The target is a SnoaL-like domain-containing protein from Actinomycetes: MTQASHKPDETAVSAALFAEIQQFYGRHMRAMDECRVEDWTGDFMHDAVFATNARPEPQHGRAEIAQNAEAAARQLQEKGILRRHCVTTLELQQATGLTLLAKTYALITKTVVGARSELEFVCTCEDVLVQHEGRWFIRHRQVYRDDLPKV

The starting antibody Fv, numbered sequentially along each chain, is: VH: QVQLVQSGAEVKKPGASVKVSCKASGYTFSLLVINWVRQATGQGLEWMGGMISFFHFMGYAQKFQGRVTMTTNTAISTAYMELSSLRSEDTAVYYCVRLANSTNSDGSGTIHDPWGQGTLVTVSS VL: QSVLTQPPSASGTPGQRVTISCSGSSSNHRGFYVSWYQQLPGTAPKLLIYSNNNRPSGVPDRFSGSKSGTSASLAIGGLQSEDEADYYCAAEIDSPDISYVFGGGTRLTVL

All structures and binding outcomes here are predictions from a modelled interface, not measurements.

In round 1, with VH F57Y + VH N101H + VL I93L, the binder is predicted to hold the target about as firmly. VH Y57 keeps the phenylalanine's contacts with target T99, V128, V130 and R139, so the added hydroxyl seems tolerated. VH H101 sits closer to target T96 and G97, VL L93 still only grazes target L98, and VH T103 loses its hydrogen bond to target Q94. The starting design remains the parent, the running best on which swaps are made.

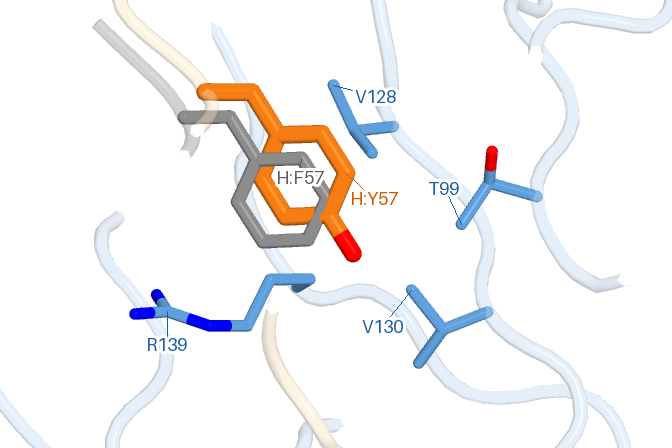
VH F57Y is shown with the old side chain gray, the new one orange, and target T99, V128, V130 and R139 blue. Each close-up shows one of several predicted models, with close polar atoms joined by dashes; the discussion ignores those that don't recur across predictions.

For VH S102T + VH N104G + VL Y100F in round 2, the model expects binding to hold roughly steady. Glycine gives up the packing of VH N104 against target V13 and S14 and its hydrogen bond to the S14 backbone. VH T102 settles against target Q94, while VL F100 stays marginal. The lost contacts may be dispensable or offset, and the parent stays.

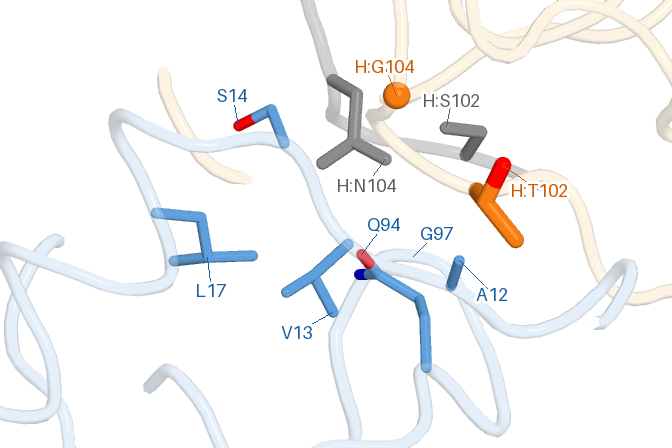
VH N104G + VH S102T are shown with target A12, V13, S14, L17, Q94 and G97.

Once round 3 introduces VH F55M + VH F57M, the binder is predicted to bind much as before. VH F55 lies against target E126, V128, H140 and Q142, whereas methionine reaches L101 and V128. VH M57 only brushes the old ring's partners, the pose shifts, and VH F54 leaves target E126. This strand surface appears to accept flexible nonpolar side chains as well as rings. The parent is unchanged.

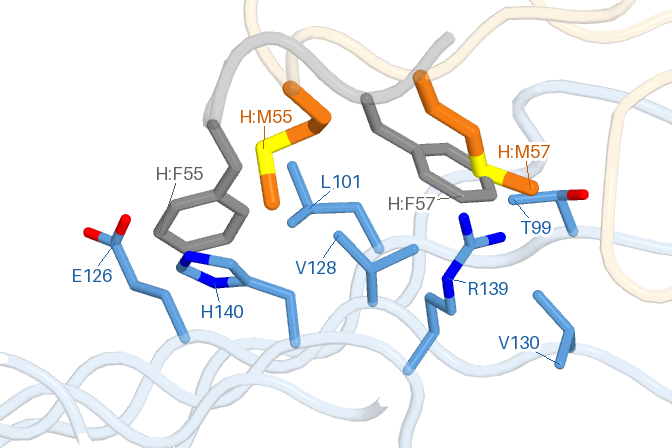
VH F55M + VH F57M are shown with target T99, L101, E126, V128, V130, R139 and H140.

Following VH F54P + VH N101R + VL E92Y in round 4, predicted binding is greatly reduced. In the parent, VL E92 hydrogen-bonds to target T96 and the backbone of G97 and L98, and VH F54 rests on target E126. A carboxylate suits a loop's backbone amides in a way tyrosine probably cannot match. However, the variant cannot be placed reliably, so the cause is uncertain, and all three swaps are dropped.

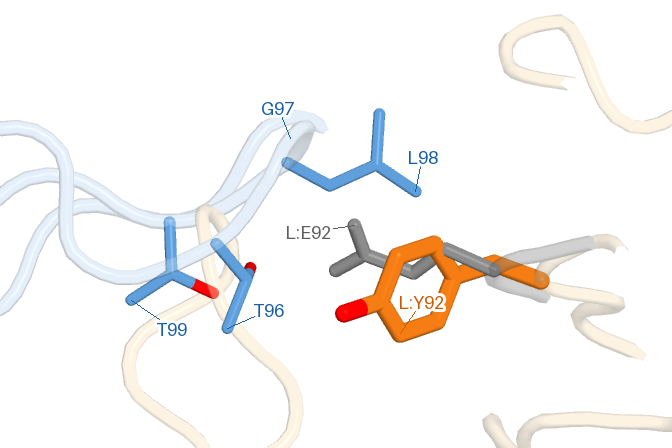
VL E92Y is laid onto the parent's pose beside target T96, G97, L98 and T99.

Round 5 concerns VH D106I + VH G109I + VL E92P: modelled binding worsens sharply. Again no dependable pose emerges. The two VH positions have little or no target contact in the parent, which points toward the lost VL E92 hydrogen bonds, although any of these swaps could distort a loop. The parent stands.

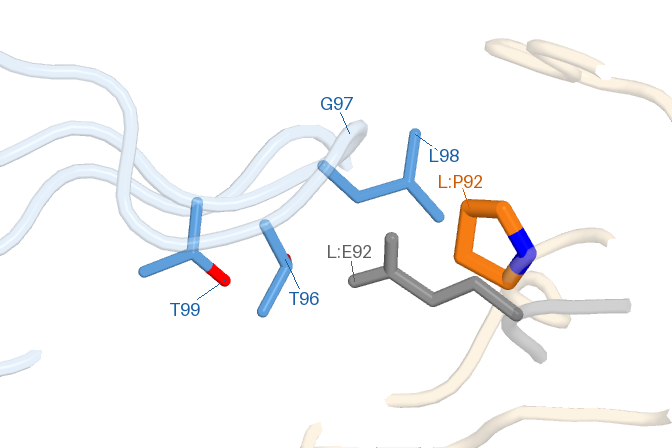
VL E92P is shown with target T96, G97, L98 and T99.

In round 6, with VH L31T + VH N101T + VH S102P, the binder is predicted to hold the target more firmly. VH residue 31 moves from target Q93 to L101, and VH T101 turns a glancing contact with target T96 into packing. VH P102 only skims the target but may stiffen its loop, while VH T103 loses its hydrogen bond to target Q94 and its packing on G97. No swap can be credited alone, and together they make the new parent.

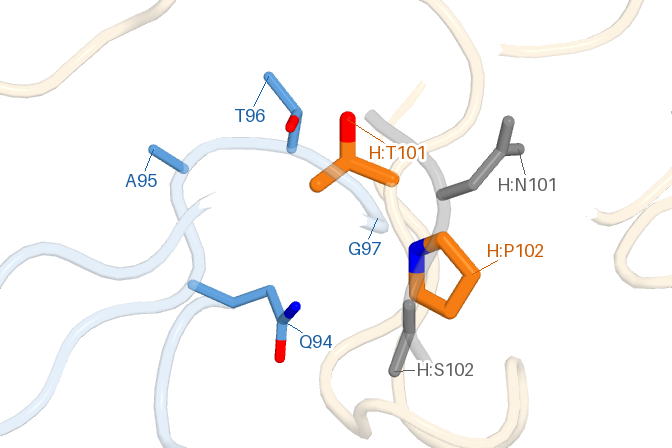
VH N101T + VH S102P are shown with target Q94, A95, T96 and G97.

For VH T103H + VH S105L in round 7, the model expects binding to fall. Histidine loses the contact of VH T103 with target T11, and VH N104 no longer bonds to the target S14 backbone. New packing of VH L105 on target A12 apparently does not compensate, and the parent is kept.

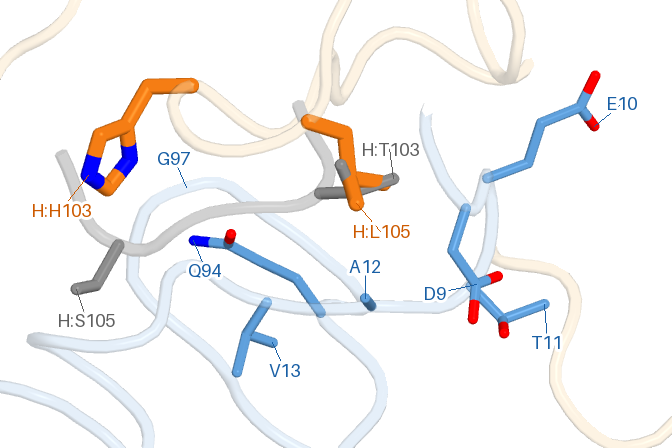
VH T103H + VH S105L are shown near target D9 to V13, Q94 and G97, with the parent laid onto the new pose.

Once round 8 introduces VH T103S + VH S108T, the binder is predicted to bind about as before. Neither new residue touches the target steadily, and the same contacts with target T11 and S14 disappear. This suggests that round 7 suffers from its bulkier side chains rather than from those losses. The parent is unchanged.

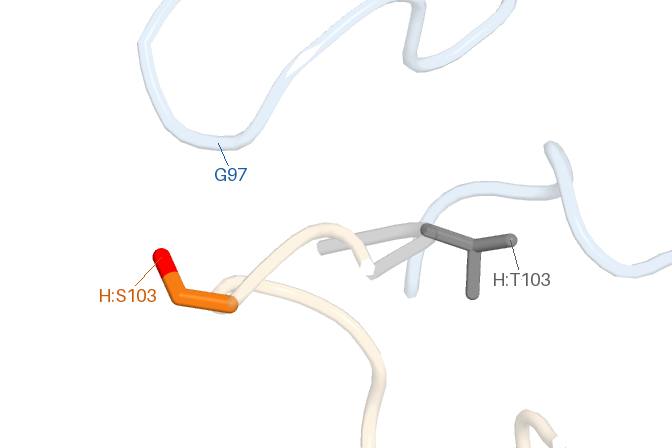
VH T103S is shown near target G97, with the parent laid onto the new pose.

Following VH V33F + VL D97V in round 9, predicted binding is greatly reduced. Valine removes the salt bridge from VL D97 to target R139, and VH F33 keeps target T96 but loses A95. The pose shifts, parting VH T31, F54 and F57 from target L101, V128 and T99, respectively. The lost charge pair, the larger ring or both could be responsible, and neither swap is kept.

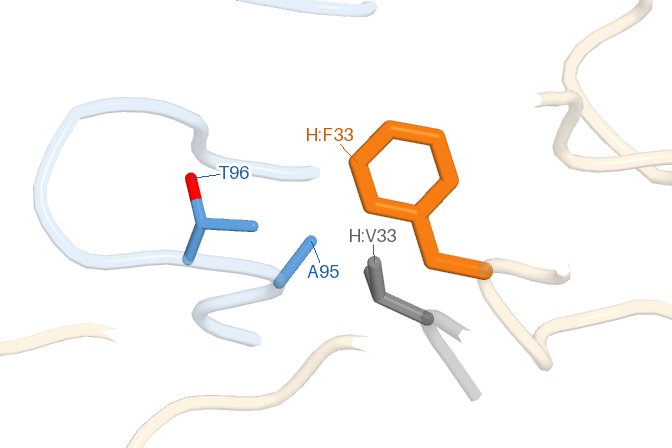
VH V33F is shown with target A95 and T96.

Round 10 concerns VH F55N + VL H29Y + VL D94G: modelled binding worsens sharply. Glycine removes the hydrogen bonds from VL D94 to target H132 and the E133 backbone, and VL Y29 loses the histidine's contact with target E133. VH N55 bonds to the target E126 backbone but packs only against H140. Weaker anchoring around target H132 is a plausible cause, and the parent stays.

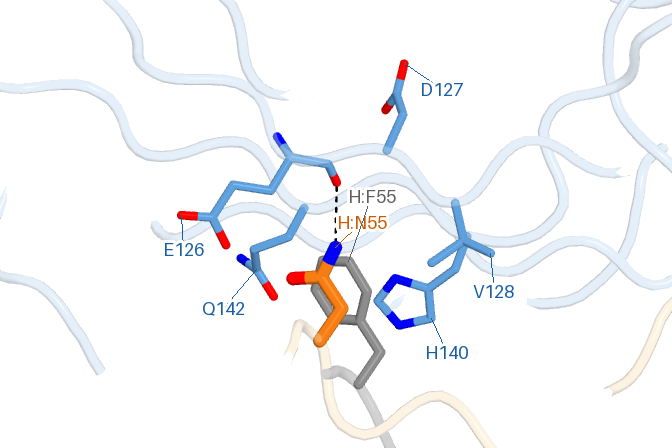
VH F55N is shown with target E126, D127, V128, H140 and Q142.

In round 11, with VH T31V + VH S105A + VL D94G, the binder is predicted to hold the target far less firmly. VH V31 preserves the contact with target L101 and VH A105 gains target L17, but the VL D94 hydrogen bonds vanish again and VH F54 leaves target V128. Two large losses sharing VL D94G implicate the aspartate without isolating it. The variant is set aside.

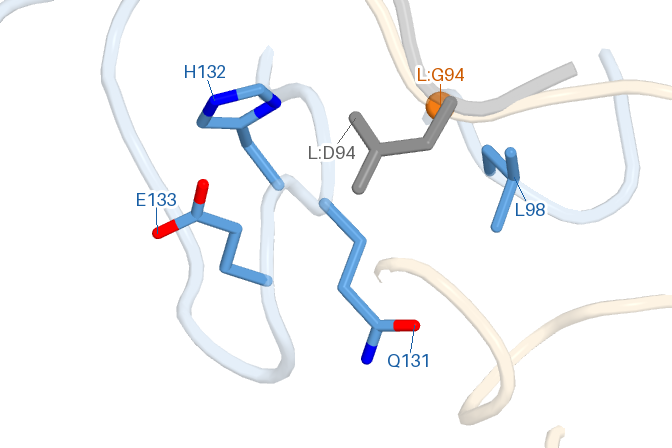
VL D94G is shown with target L98, Q131, H132 and E133.

For VH R98F + VH P102H + VH T110Y in round 12, the model expects binding to fall. VH F98 loses a faint contact with target T11, VH H102 grazes target Q94 and G97 as proline does, and VH Y110 brushes target E10 and T11. VH F54 also slips off target L101. These small changes do not clearly explain the result, and the parent stands.

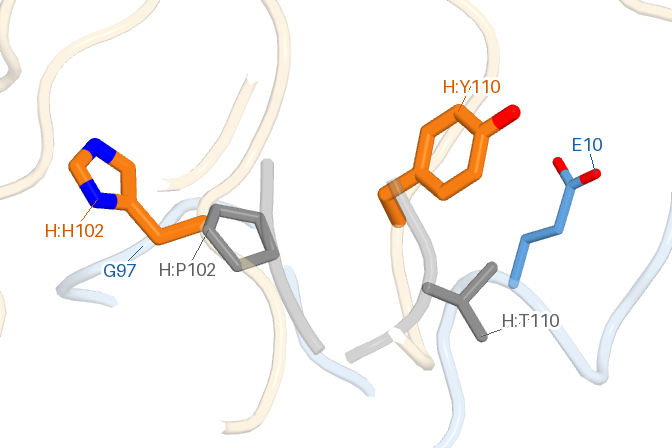
VH P102H + VH T110Y are shown with target E10 and G97.

Once round 13 introduces VH F57H + VH S105L + VL E92S, the binder is predicted to bind far more loosely. No trustworthy pose is found. Serine is probably too short to reproduce the bonds from VL E92 to target T96, G97 and L98. Yet VH F57H also alters a ring resting on target T99, V128 and R139, and VH S105L features in round 7's loss. None is carried forward.

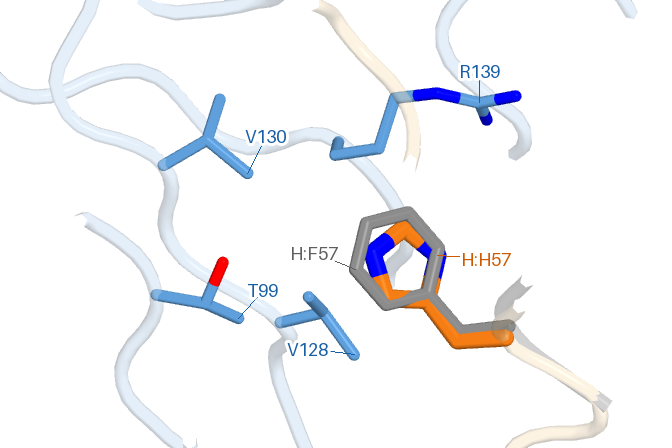
VH F57H is shown with target T99, V128, V130 and R139.

Following VH F29S + VL G31I + VL F32S in round 14, predicted binding is enhanced. None of the old residues contacts the target steadily. Now VH S29 hydrogen-bonds to target Q93, a natural partner for a hydroxyl, and VL S32 meets target L98, while VL I31 stays clear. VH I52 gains target A95 and T99 and VH T101 gains target Q94, though VH V33 leaves target T96. Removing two rings may let the loops settle differently. This variant becomes the parent.

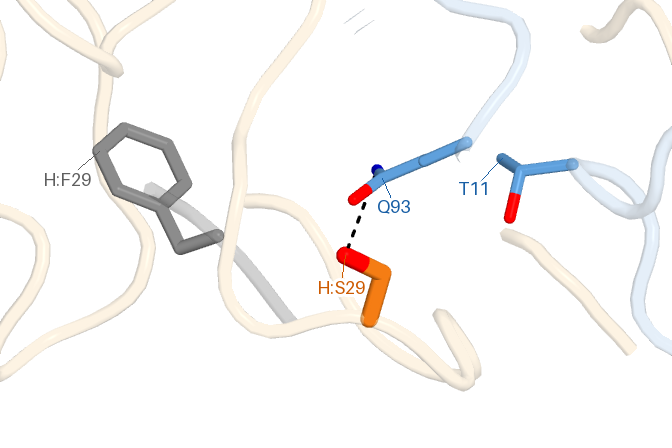
VH F29S is shown near target T11 and Q93, with the preceding design laid onto the new pose.

Round 15 concerns VH F55E + VH F57Q + VH T101H: modelled binding roughly holds. VH E55 loses the ring's contacts with target V128, H140 and Q142, perhaps repelled by target E126. VH Q57 trades broad packing for contact and a hydrogen bond with target R139, and VH H101 bonds backbone to backbone with target G97. Polar gains may balance the lost packing, and the parent stays.

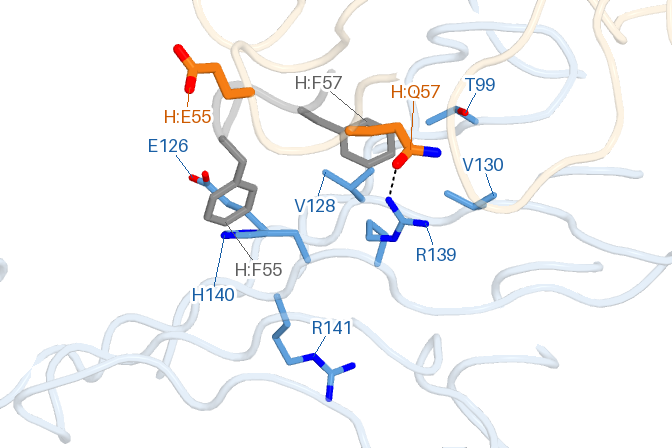
VH F57Q + VH F55E are shown with target T99, E126, V128, V130, R139, H140 and R141.

In round 16, with VH F55L + VL Y33K, the binder is predicted to hold the target more firmly. VH L55 keeps target V128, H140 and Q142 and adds E126. VL K33 gives up the tyrosine's packing on target G97 and L98, while VH T31 and VL S32 lose target L101 and L98, respectively. Branched leucine may fit the strand surface better, but the contacts do not fully explain the gain or separate the swaps. Both are kept.

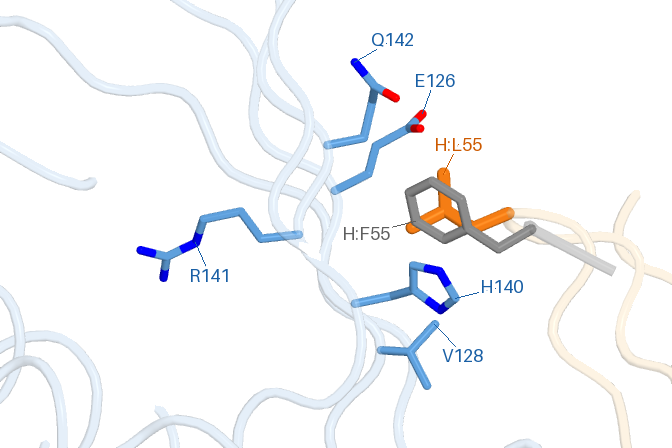
VH F55L is shown with target E126, V128, H140, R141 and Q142.

The best design combines the swaps of rounds 6, 14 and 16, has a confidently modelled interface, and is predicted to bind far better than the start: VH: QVQLVQSGAEVKKPGASVKVSCKASGYTSSTLVINWVRQATGQGLEWMGGMISFLHFMGYAQKFQGRVTMTTNTAISTAYMELSSLRSEDTAVYYCVRLATPTNSDGSGTIHDPWGQGTLVTVSS VL: QSVLTQPPSASGTPGQRVTISCSGSSSNHRISKVSWYQQLPGTAPKLLIYSNNNRPSGVPDRFSGSKSGTSASLAIGGLQSEDEADYYCAAEIDSPDISYVFGGGTRLTVL

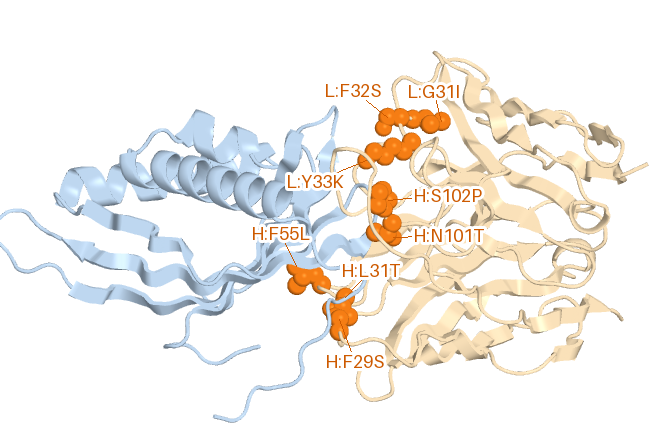
The whole final complex is shown with the target pale blue, the binder pale orange, and side chains that differ from the start as orange spheres.

Against this target, the predictions favor three acidic anchors: VL E92 for target T96 and the G97 and L98 backbone, VL D94 for target H132 and the E133 backbone, and VL D97 for target R139. Every variant replacing one is predicted to bind far worse, though always alongside other swaps. They also favor nonpolar packing by VH I52, F54, L55 and F57 across the target strands around T99, L101 and V128, with latitude at VH 55 and 57, where rings are not essential. Small polar residues at VH 29, 31 and 101 and proline at VH 102 accompany the gains. The predictions argue against removing the acidic anchors and, more tentatively, against adding bulk at VH 33 or at VH 102, 103 and 105.